How does a small protein grip a surface made mostly of loops? This site on acetylxylan esterase from Sordariomycetes mixes aromatic rings, charged side chains and glycine-rich stretches of backbone, so a binder must suit both greasy and polar neighbours. All the structures and outcomes described here are computed, and none has been measured.

Target sequence: MKPLSLATIFLVGASTATSDQCQPQNCTDVHVFLVRGTNEAYPGDSVSIAKAICDDWKDCSWSSVQYPASFRPTYCSSLHAGIEALSTTVSNYSERFPQANLVLSGFSQGGQIVGDYLGRGGGQQPGATGCKQKTNPPLDPGSEVGQKIVAALMYVSPRHAANQTYNLLVGERFKSGWPREGKQLESLNRWTKILRDYCNMEDPACAGGDDWTAHTSYFELYPADAAQFVRFALCA

Starting minibinder, 82 residues: MIRFRIETEDGDVIETEVDPAKDAMPLTPNEMLVFVRVYQPDIPLEDRAFFIFFVYRDENGDWVAEQVTNNKKVVKVEVEVD

A model of the two together, with the target as the first chain:
């Protein structure tokens, strides 16, 4: 009997129709977890991001994390609830669907929650009367759940740090009013390969810009980039 | 117009006025985020200090402000909303 992936070699490896063509894998299930921003009505406007991602995959679904998304009763209580809900929902989905590829997408407060879930959250929130956020450990990229997270998208994060390799748009060199630093940045940066941080320089929250209309434009302007990034992550 | 008197831990006092049509993002009828830039013409734009305040009506119906940035600590802020 021939060692005969020879047919495989000659047919698949020799196909030059398109070098960009992603081929189906055994693990083609994609699930997008959305974390909405402060005061967004459930499920949030990030649905446009999830739909753009899912257009590429037949077995794609999304869910929005149920949490307060609020400054009330405190910002920290909403953050804590969001991080716990994200962690629980991701873990439960990963157990039920062991072959699934997981995508995280957070907007504004939700962007901070994604970063805190992956890279360590906690500490004294900014402000003269700011709350103290309960500490959570970083997620290990080598863990069973961590290996299934193929992309994490942070939009207009209030923790945006300047000059990271995963920073996108004109806000790349700008920093938020409370940039990630120290162990929180180091732990998040273990995820560099699968991160995208979307920030325009005009955005007040992530870049200290002076145009709040920039803060809400991302769901109209950038869904295609998010979809392309997920395609590259899965087809590499 | 929204007027601020801001005292920082360095002892600086900043009095400024912003246009809510551009510099504020409403969250609810009684809550908004307001951007305030520190005038620093000699500092590159990406390094300039700024504030974002959570501005809301308290139980007495008075407008109050809380800093939500940490790049220059505010020890006292007063706000007046027209």
């Amino acid at each position: 009997m021939k060692p005969l992936s020879l047919a495989t070699i000659f047919l698949v490896g020799a196909s030059t129709a398109t070098s960009d063509q992603c081929q189906p894998q055994n693990c083609t299930d994609v699930h997008v977890f959305l974390v909405r921003g402060t005061n967004e009505a459930y499920p949030g406007d990030s649905v446009s991001i999830a739909k753009a991602i899912c257009d590429d995959w037949k077995d794609c679904s999304w869910s929005s994390v149920q949490y307060p998304a609020s400054f009330r009763p405190t910002y920290c209580s909403s953050l804590h609830a969001g991080i716990e809900a994200l962690s629980t929902t991701v873990s439960n989905y990963s157990e039920r669907f062991p072959q699934a590829n997981l995508v995280l997408s957070g907007f504004s407060q939700g962007g901070q929650i994604v970063g805190d879930y992956l890279g360590r959250g906690g500490g004294q929130q900014p402000g003269a009367t700011g709350c103290k956020q309960k500490t959570n450990p970083p997620l290990d990229p080598g863990s069973e759940v961590g290996q299934k997270i193929v992309a994490a998208l942070m939009y207009v994060s209030p923790r945006h740090a300047a000059n990271q390799t995963y920073n996108l748009l004109v806000g790349e060199r700008f920093k938020s009013g409370w940039p990630r630093e120290g162990k929180q940045l180091e732990s998040l940066n273990r995820w560099t390969k699968i991160l995208r941080d979307y920030c325009n320089m005009e955005d007040p929250a992530c870049a200290g810009g002076d145009d709040w209309t920039a803060h809400t434009s991302y769901f109209e302007l950038y869904p295609a980039d998010a979809a392309q990034f997920v395609r590259f992550a899965l087809c590499a | 117009m929204i007027r601020f008197r801001i005292e920082t831990e360095d002892g600086d006092v900043i009095e400024t006025e912003v246009d809510p049509a551009k510099d504020a993002m409403p969250l609810t009828p009684n809550e908004m985020l307001v951007f305030v830039r520190v005038y620093q013409p000699d500092i590159p734009l990406e390094d300039r200090a700024f504030f974002i305040f959570f501005v809301y009506r308290d139980e007495n119906g008075d407008w109050v402000a809380e800093q939500v940035t940490n790049n220059k600590k505010v020890v006292k802020v007063e706000v007046e909303v027209d």

Each candidate mutates the running best, initially this starting binder, and is compared with it.

## Candidate 1: Y56K

Problem: Binder Y56, on strand 5, only grazes target R72. What does Y56K do?

Solution: It is expected to reduce affinity and is dropped. No reliable pose emerges, so repulsion between lysine and R72 is only a guess.

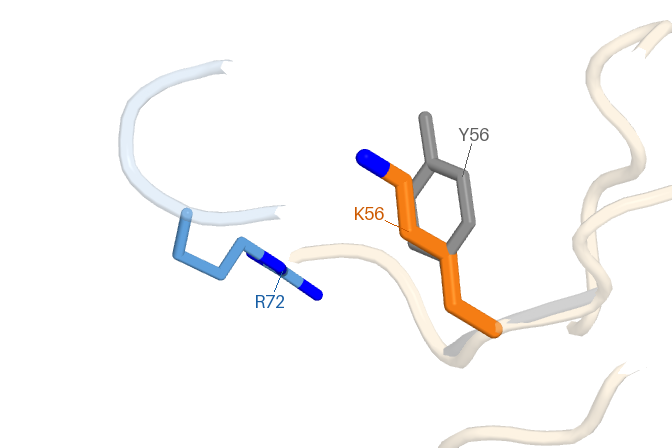
Y56K overlaid on the earlier pose beside target R72, with the old side chain gray, the new one orange and the target blue. These views use one predicted model apiece and draw its polar contacts as dashes; the text counts only contacts that most of the models share.

## Candidate 2: F35A

Problem: On strand 4, binder F35 rests against target P204, G208, G209, D210 and W212. How does F35A fare?

Solution: The modelled interface improves, making this the running best. Alanine keeps P204, D210 and W212, while binder K22 gains a salt bridge to D210 and hydrogen bonds to the target backbone. Binder F54, V68 and T69 lose contacts, but the smaller side chain probably lets this target loop settle closer.

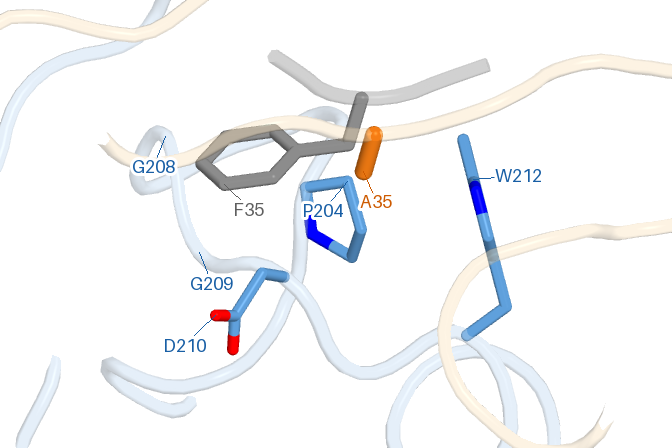
F35A among target P204, G208, G209, D210 and W212.

## Candidate 3: E46G

Problem: Binder loop residue E46 forms a salt bridge with target R173 and leans on F174. What follows from E46G?

Solution: This candidate is expected to be a weaker binder, so E46 stays. Glycine loses R173 and scarcely reaches F174. Reduced packing and a floppier loop are plausible causes.

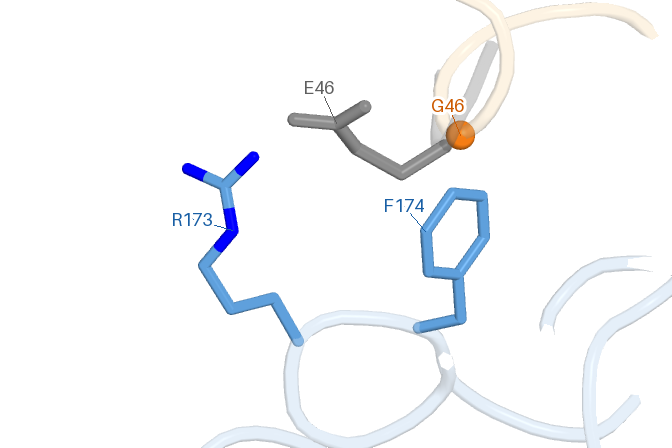
E46G beside target R173 and F174.

## Candidate 4: D23S

Problem: Binder D23, in a loop, makes a backbone hydrogen bond to target W212 and lies near D210. What does D23S change?

Solution: It is expected to enhance affinity greatly and is carried forward. Serine keeps the W212 bond and adds one to the backbone of D210. The likely benefit is that a small, neutral hydrogen-bonding group replaces a negative charge facing another negative charge.

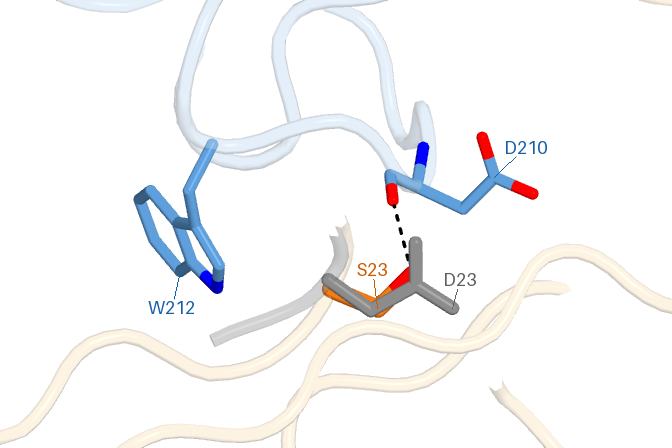
D23S with target D210 and W212.

## Candidate 5: L45G and F50Y

Problem: Binder loop residue L45 touches target F174 and M201, while F50 on strand 5 covers target S176, G177 and G208. How do L45G and F50Y perform together?

Solution: The modelled interface deteriorates sharply, and neither is kept. G45 trades its packing for a backbone hydrogen bond with target R173, and Y50 bonds to the G177 backbone but packs against only G208. Binder R37 also loses hydrogen bonds, and E46 its salt bridge. The new bonds apparently cannot compensate, though either mutation could be responsible.

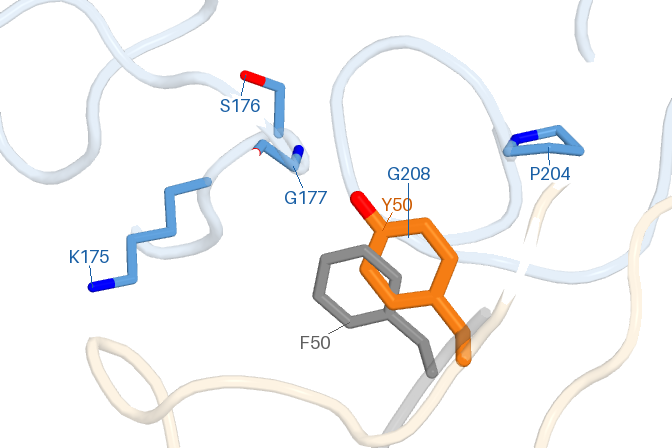
F50Y near target S176, G177 and G208.

## Candidate 6: E46P

Problem: Binder E46 lies against target R173 and F174, pairing its charge with the arginine. What about E46P?

Solution: Predicted affinity is essentially unchanged, and the running best stands. Proline loses the salt bridge but still packs against both residues. Set beside glycine, this suggests that packing or loop stiffness can make up for the missing charge.

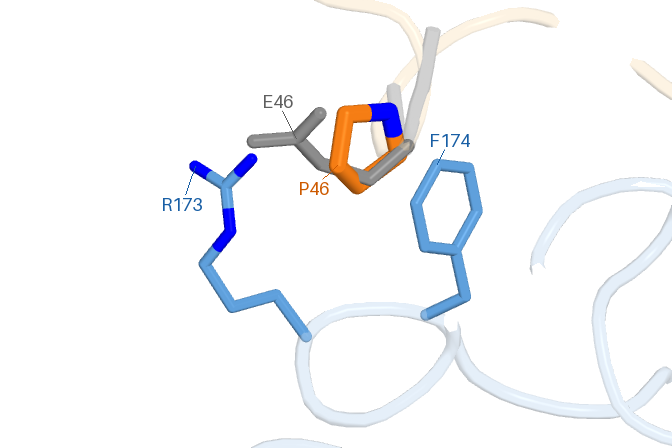
E46P next to target R173 and F174.

## Candidate 7: R37Y

Problem: From strand 4, binder R37 contacts target F174 and D210 and hydrogen-bonds to the backbone of M201, A207 and G208. What is the effect of R37Y?

Solution: A weaker binder is expected, so arginine remains. Tyrosine lies against target G209 and D210 without those bonds, although binder R48 picks up M201 and A207. A single hydroxyl probably cannot replace arginine's fan of hydrogen-bond donors.

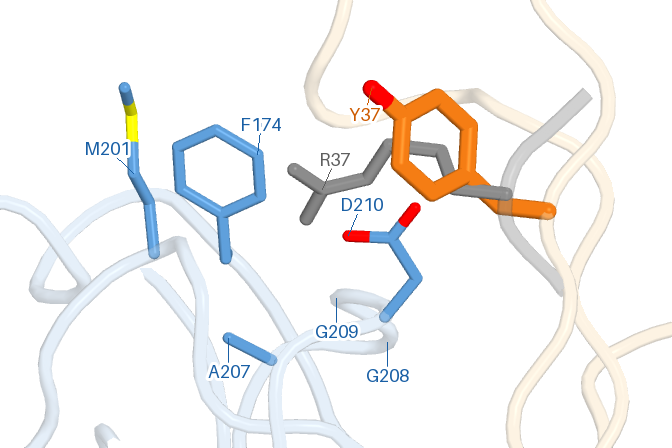
R37Y amid target F174, M201, A207, G208, G209 and D210.

## Candidate 8: A35L

Problem: Binder A35 nestles against target P204, D210 and W212. Where does A35L lead?

Solution: It is expected to reduce affinity substantially, and alanine stays. Leucine reaches target G208 and G209 but loses W212, while binder S23 and R37 each give up a hydrogen bond. Like phenylalanine, it seems to prop the target loop away from neighbouring partners.

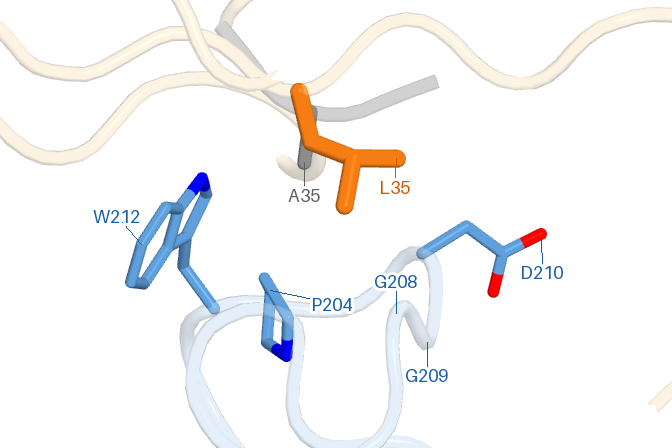
A35L facing target P204, G208, G209, D210 and W212.

## Candidate 9: K22S and V34W

Problem: Binder loop residue K22 forms a salt bridge with target D210, touches D211 and pairs backbones with W212. Binder V34, on strand 4, just brushes W212. What happens with K22S and V34W?

Solution: The pair is expected to give a much weaker binder and is discarded. The pose is too uncertain to interpret, so the lost charge and the added bulk both remain suspects.

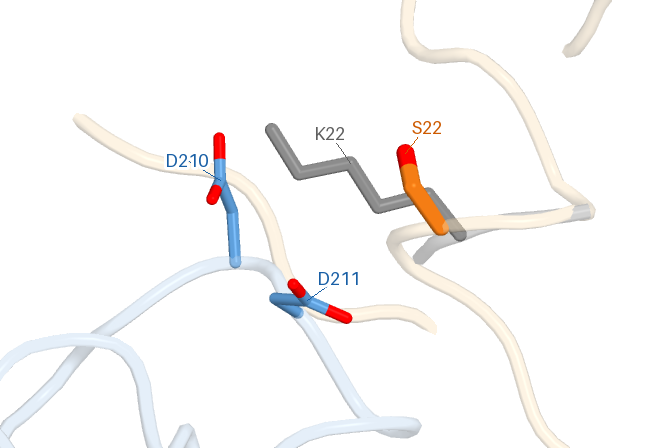
K22S overlaid on the earlier pose beside target D210 and D211.

## Candidate 10: M25L and N70G

Problem: Binder M25, on strand 3, rests on target W212, and binder N70, on strand 6, skims target G177. How do M25L and N70G compare?

Solution: Together they are expected to enhance affinity, and both join the running best. L25 still meets W212 and G70 still skims G177, so the contacts neither explain the gain nor assign it to one mutation.

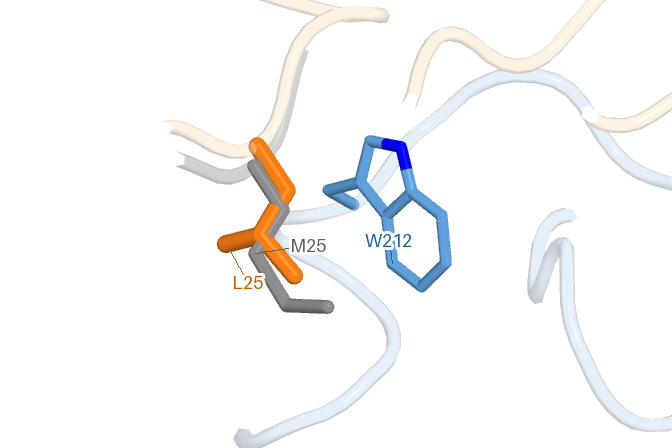
M25L against target W212.

## Candidate 11: F50V and E66T

Problem: Binder F50 spans target S176, G177 and G208, and binder E66, on strand 6, touches target T129. What comes of F50V with E66T?

Solution: The modelled interface deteriorates, so both are dropped. Valine retains only G208, and threonine hardly reaches target A128 and T129. Shorter side chains probably leave gaps at one or both positions.

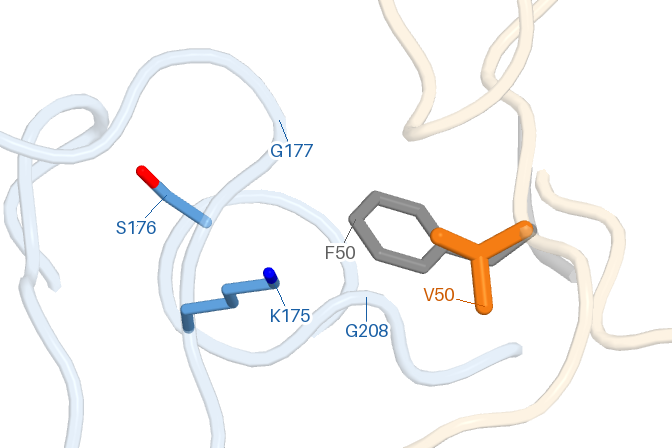
F50V beside target K175, S176, G177 and G208.

## Candidate 12: Q67R

Problem: On strand 6, binder Q67 contacts target G127 and pairs backbones with A128 and T129. Does Q67R matter?

Solution: Expected affinity stays about level, and Q67 is retained. Arginine keeps only the backbone bond to A128, which hints that the other contacts contribute little.

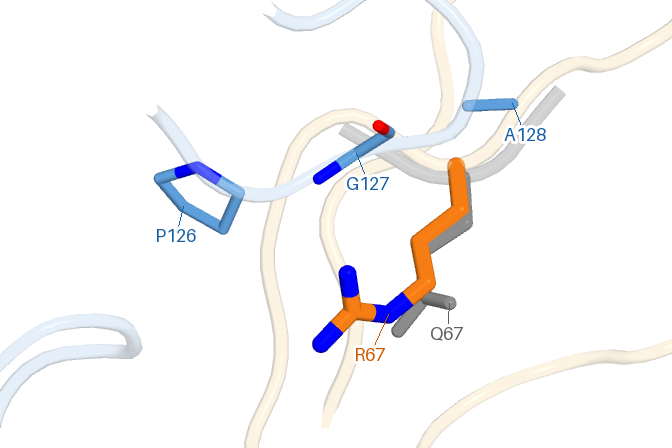
Q67R near target P126, G127 and A128.

## Candidate 13: A24G and F50L

Problem: Binder A24, on strand 3, has marginal contact with target W212, while binder F50 lies across target S176, G177 and G208. What do A24G and F50L produce?

Solution: A far weaker binder is expected, and neither mutation is kept. G24 remains marginal, L50 holds only G208, and binder Q67 loses its bond to target T129. A flat ring may cover this backbone better than a branched chain, though glycine could also loosen strand 3.

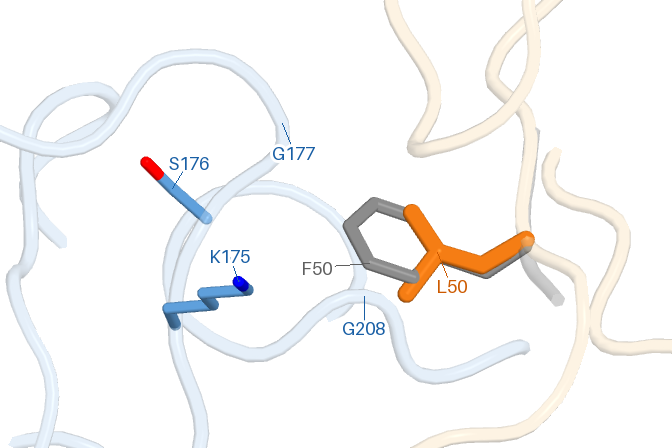
F50L alongside target K175, S176, G177 and G208.

## Candidate 14: L33Y and G70L

Problem: Binder L33, on strand 4, touches target F71 and W212, with a backbone hydrogen bond to the latter. Binder G70 grazes target G177. How do L33Y and G70L fare?

Solution: They are expected to reduce affinity and are set aside. Y33 preserves the old contacts, and L70 reaches target P126 and W178. However, binder L27 loses F71, and binder Q67 loses its backbone bonds as neighbouring V68 gains one. Extra bulk at either position may shift the fit.

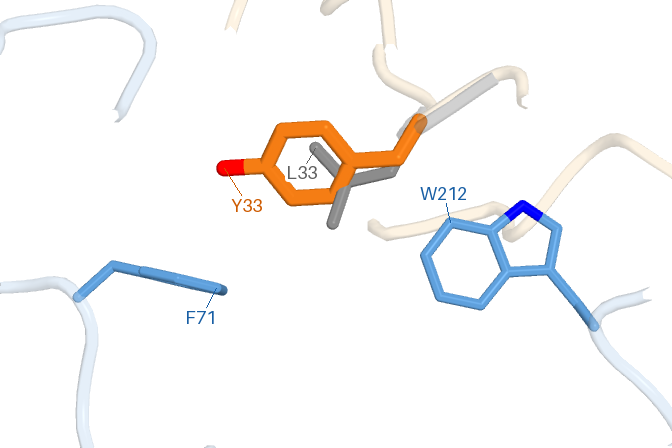
L33Y with target F71 and W212.

## Candidate 15: Q67E

Problem: Binder Q67 sits against target G127, its backbone bonded to A128 and T129. What does Q67E do?

Solution: The modelled interface holds steady, leaving the running best as it is. Glutamate preserves all these contacts. With either charge tolerated, side-chain identity appears to matter little here.

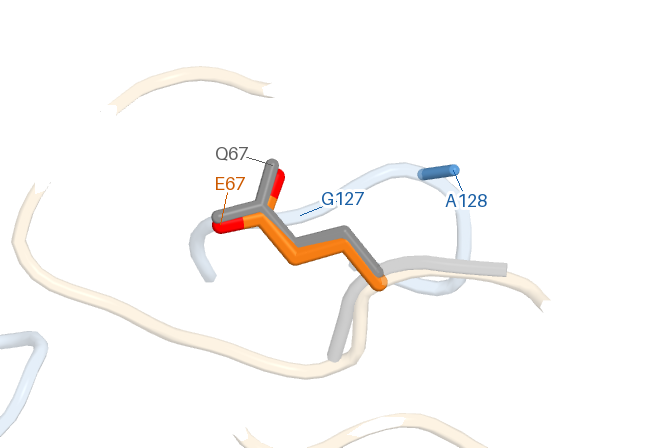
Q67E beside target G127 and A128.

## Candidate 16: S23Y and G70S

Problem: Binder S23 hydrogen-bonds to target D210 and W212, while binder G70 lightly brushes target G177. What results from S23Y and G70S?

Solution: The modelled interface deteriorates markedly, and both are dropped. Y23 keeps the W212 bond but now presses against D210 without bonding to it, and binder K22 loses its salt bridge and packing. S70 still makes little contact. Crowding by tyrosine is a plausible cause, although the pair does not isolate it.

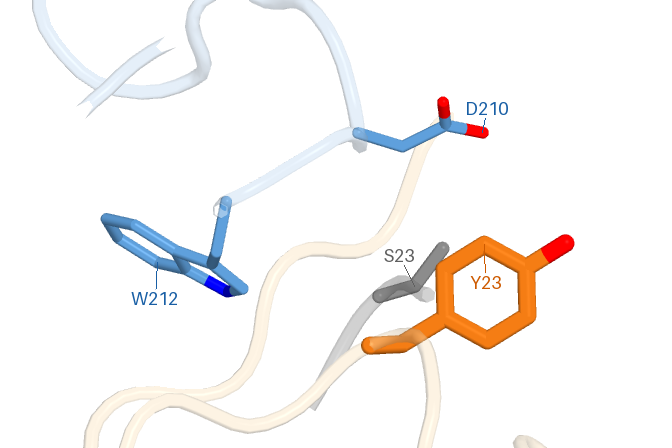
S23Y next to target D210 and W212.

## What this target wants

The best design overall is candidate 10, which carries D23S, M25L, F35A and N70G. It has a confidently predicted interface and is expected to be a much stronger binder than the start.

Final sequence: MIRFRIETEDGDVIETEVDPAKSALPLTPNEMLVAVRVYQPDIPLEDRAFFIFFVYRDENGDWVAEQVTGNKKVVKVEVEVD

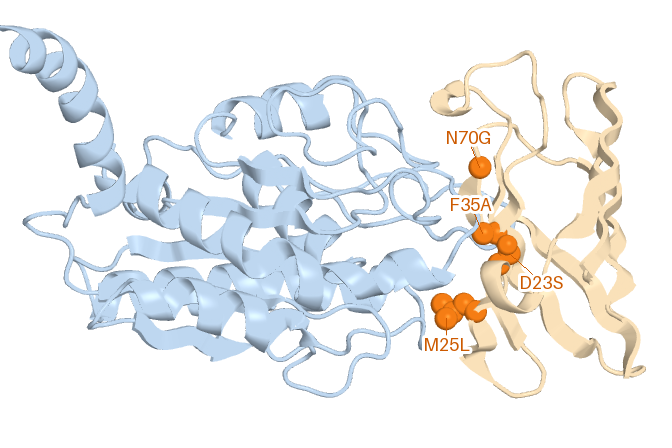
The final complex, with the target pale blue, the binder pale orange and side chains that differ from the start as orange spheres.

The predictions favor a hydrophobic patch of binder L25, L27, L33 and I52 over target F71 and W212. Beside the target loop around D210, they favor small binder residues: alanine at 35 and a neutral, hydrogen-bonding serine at 23. Binder K22 supplies the opposite charge to D210, while binder R37 donates hydrogen bonds to that loop's backbone.

Along target R173 to G177, the preference is for packing from binder L45, glutamate or proline at 46, and phenylalanine at 50, though the evidence at 45 and 50, as at 22, comes only from paired mutations. Binder position 67 bonds through its backbone and tolerates either charge. The predictions argue against bulk at 35, negative charge and perhaps a large ring at 23, tyrosine at 37, and glycine at 46.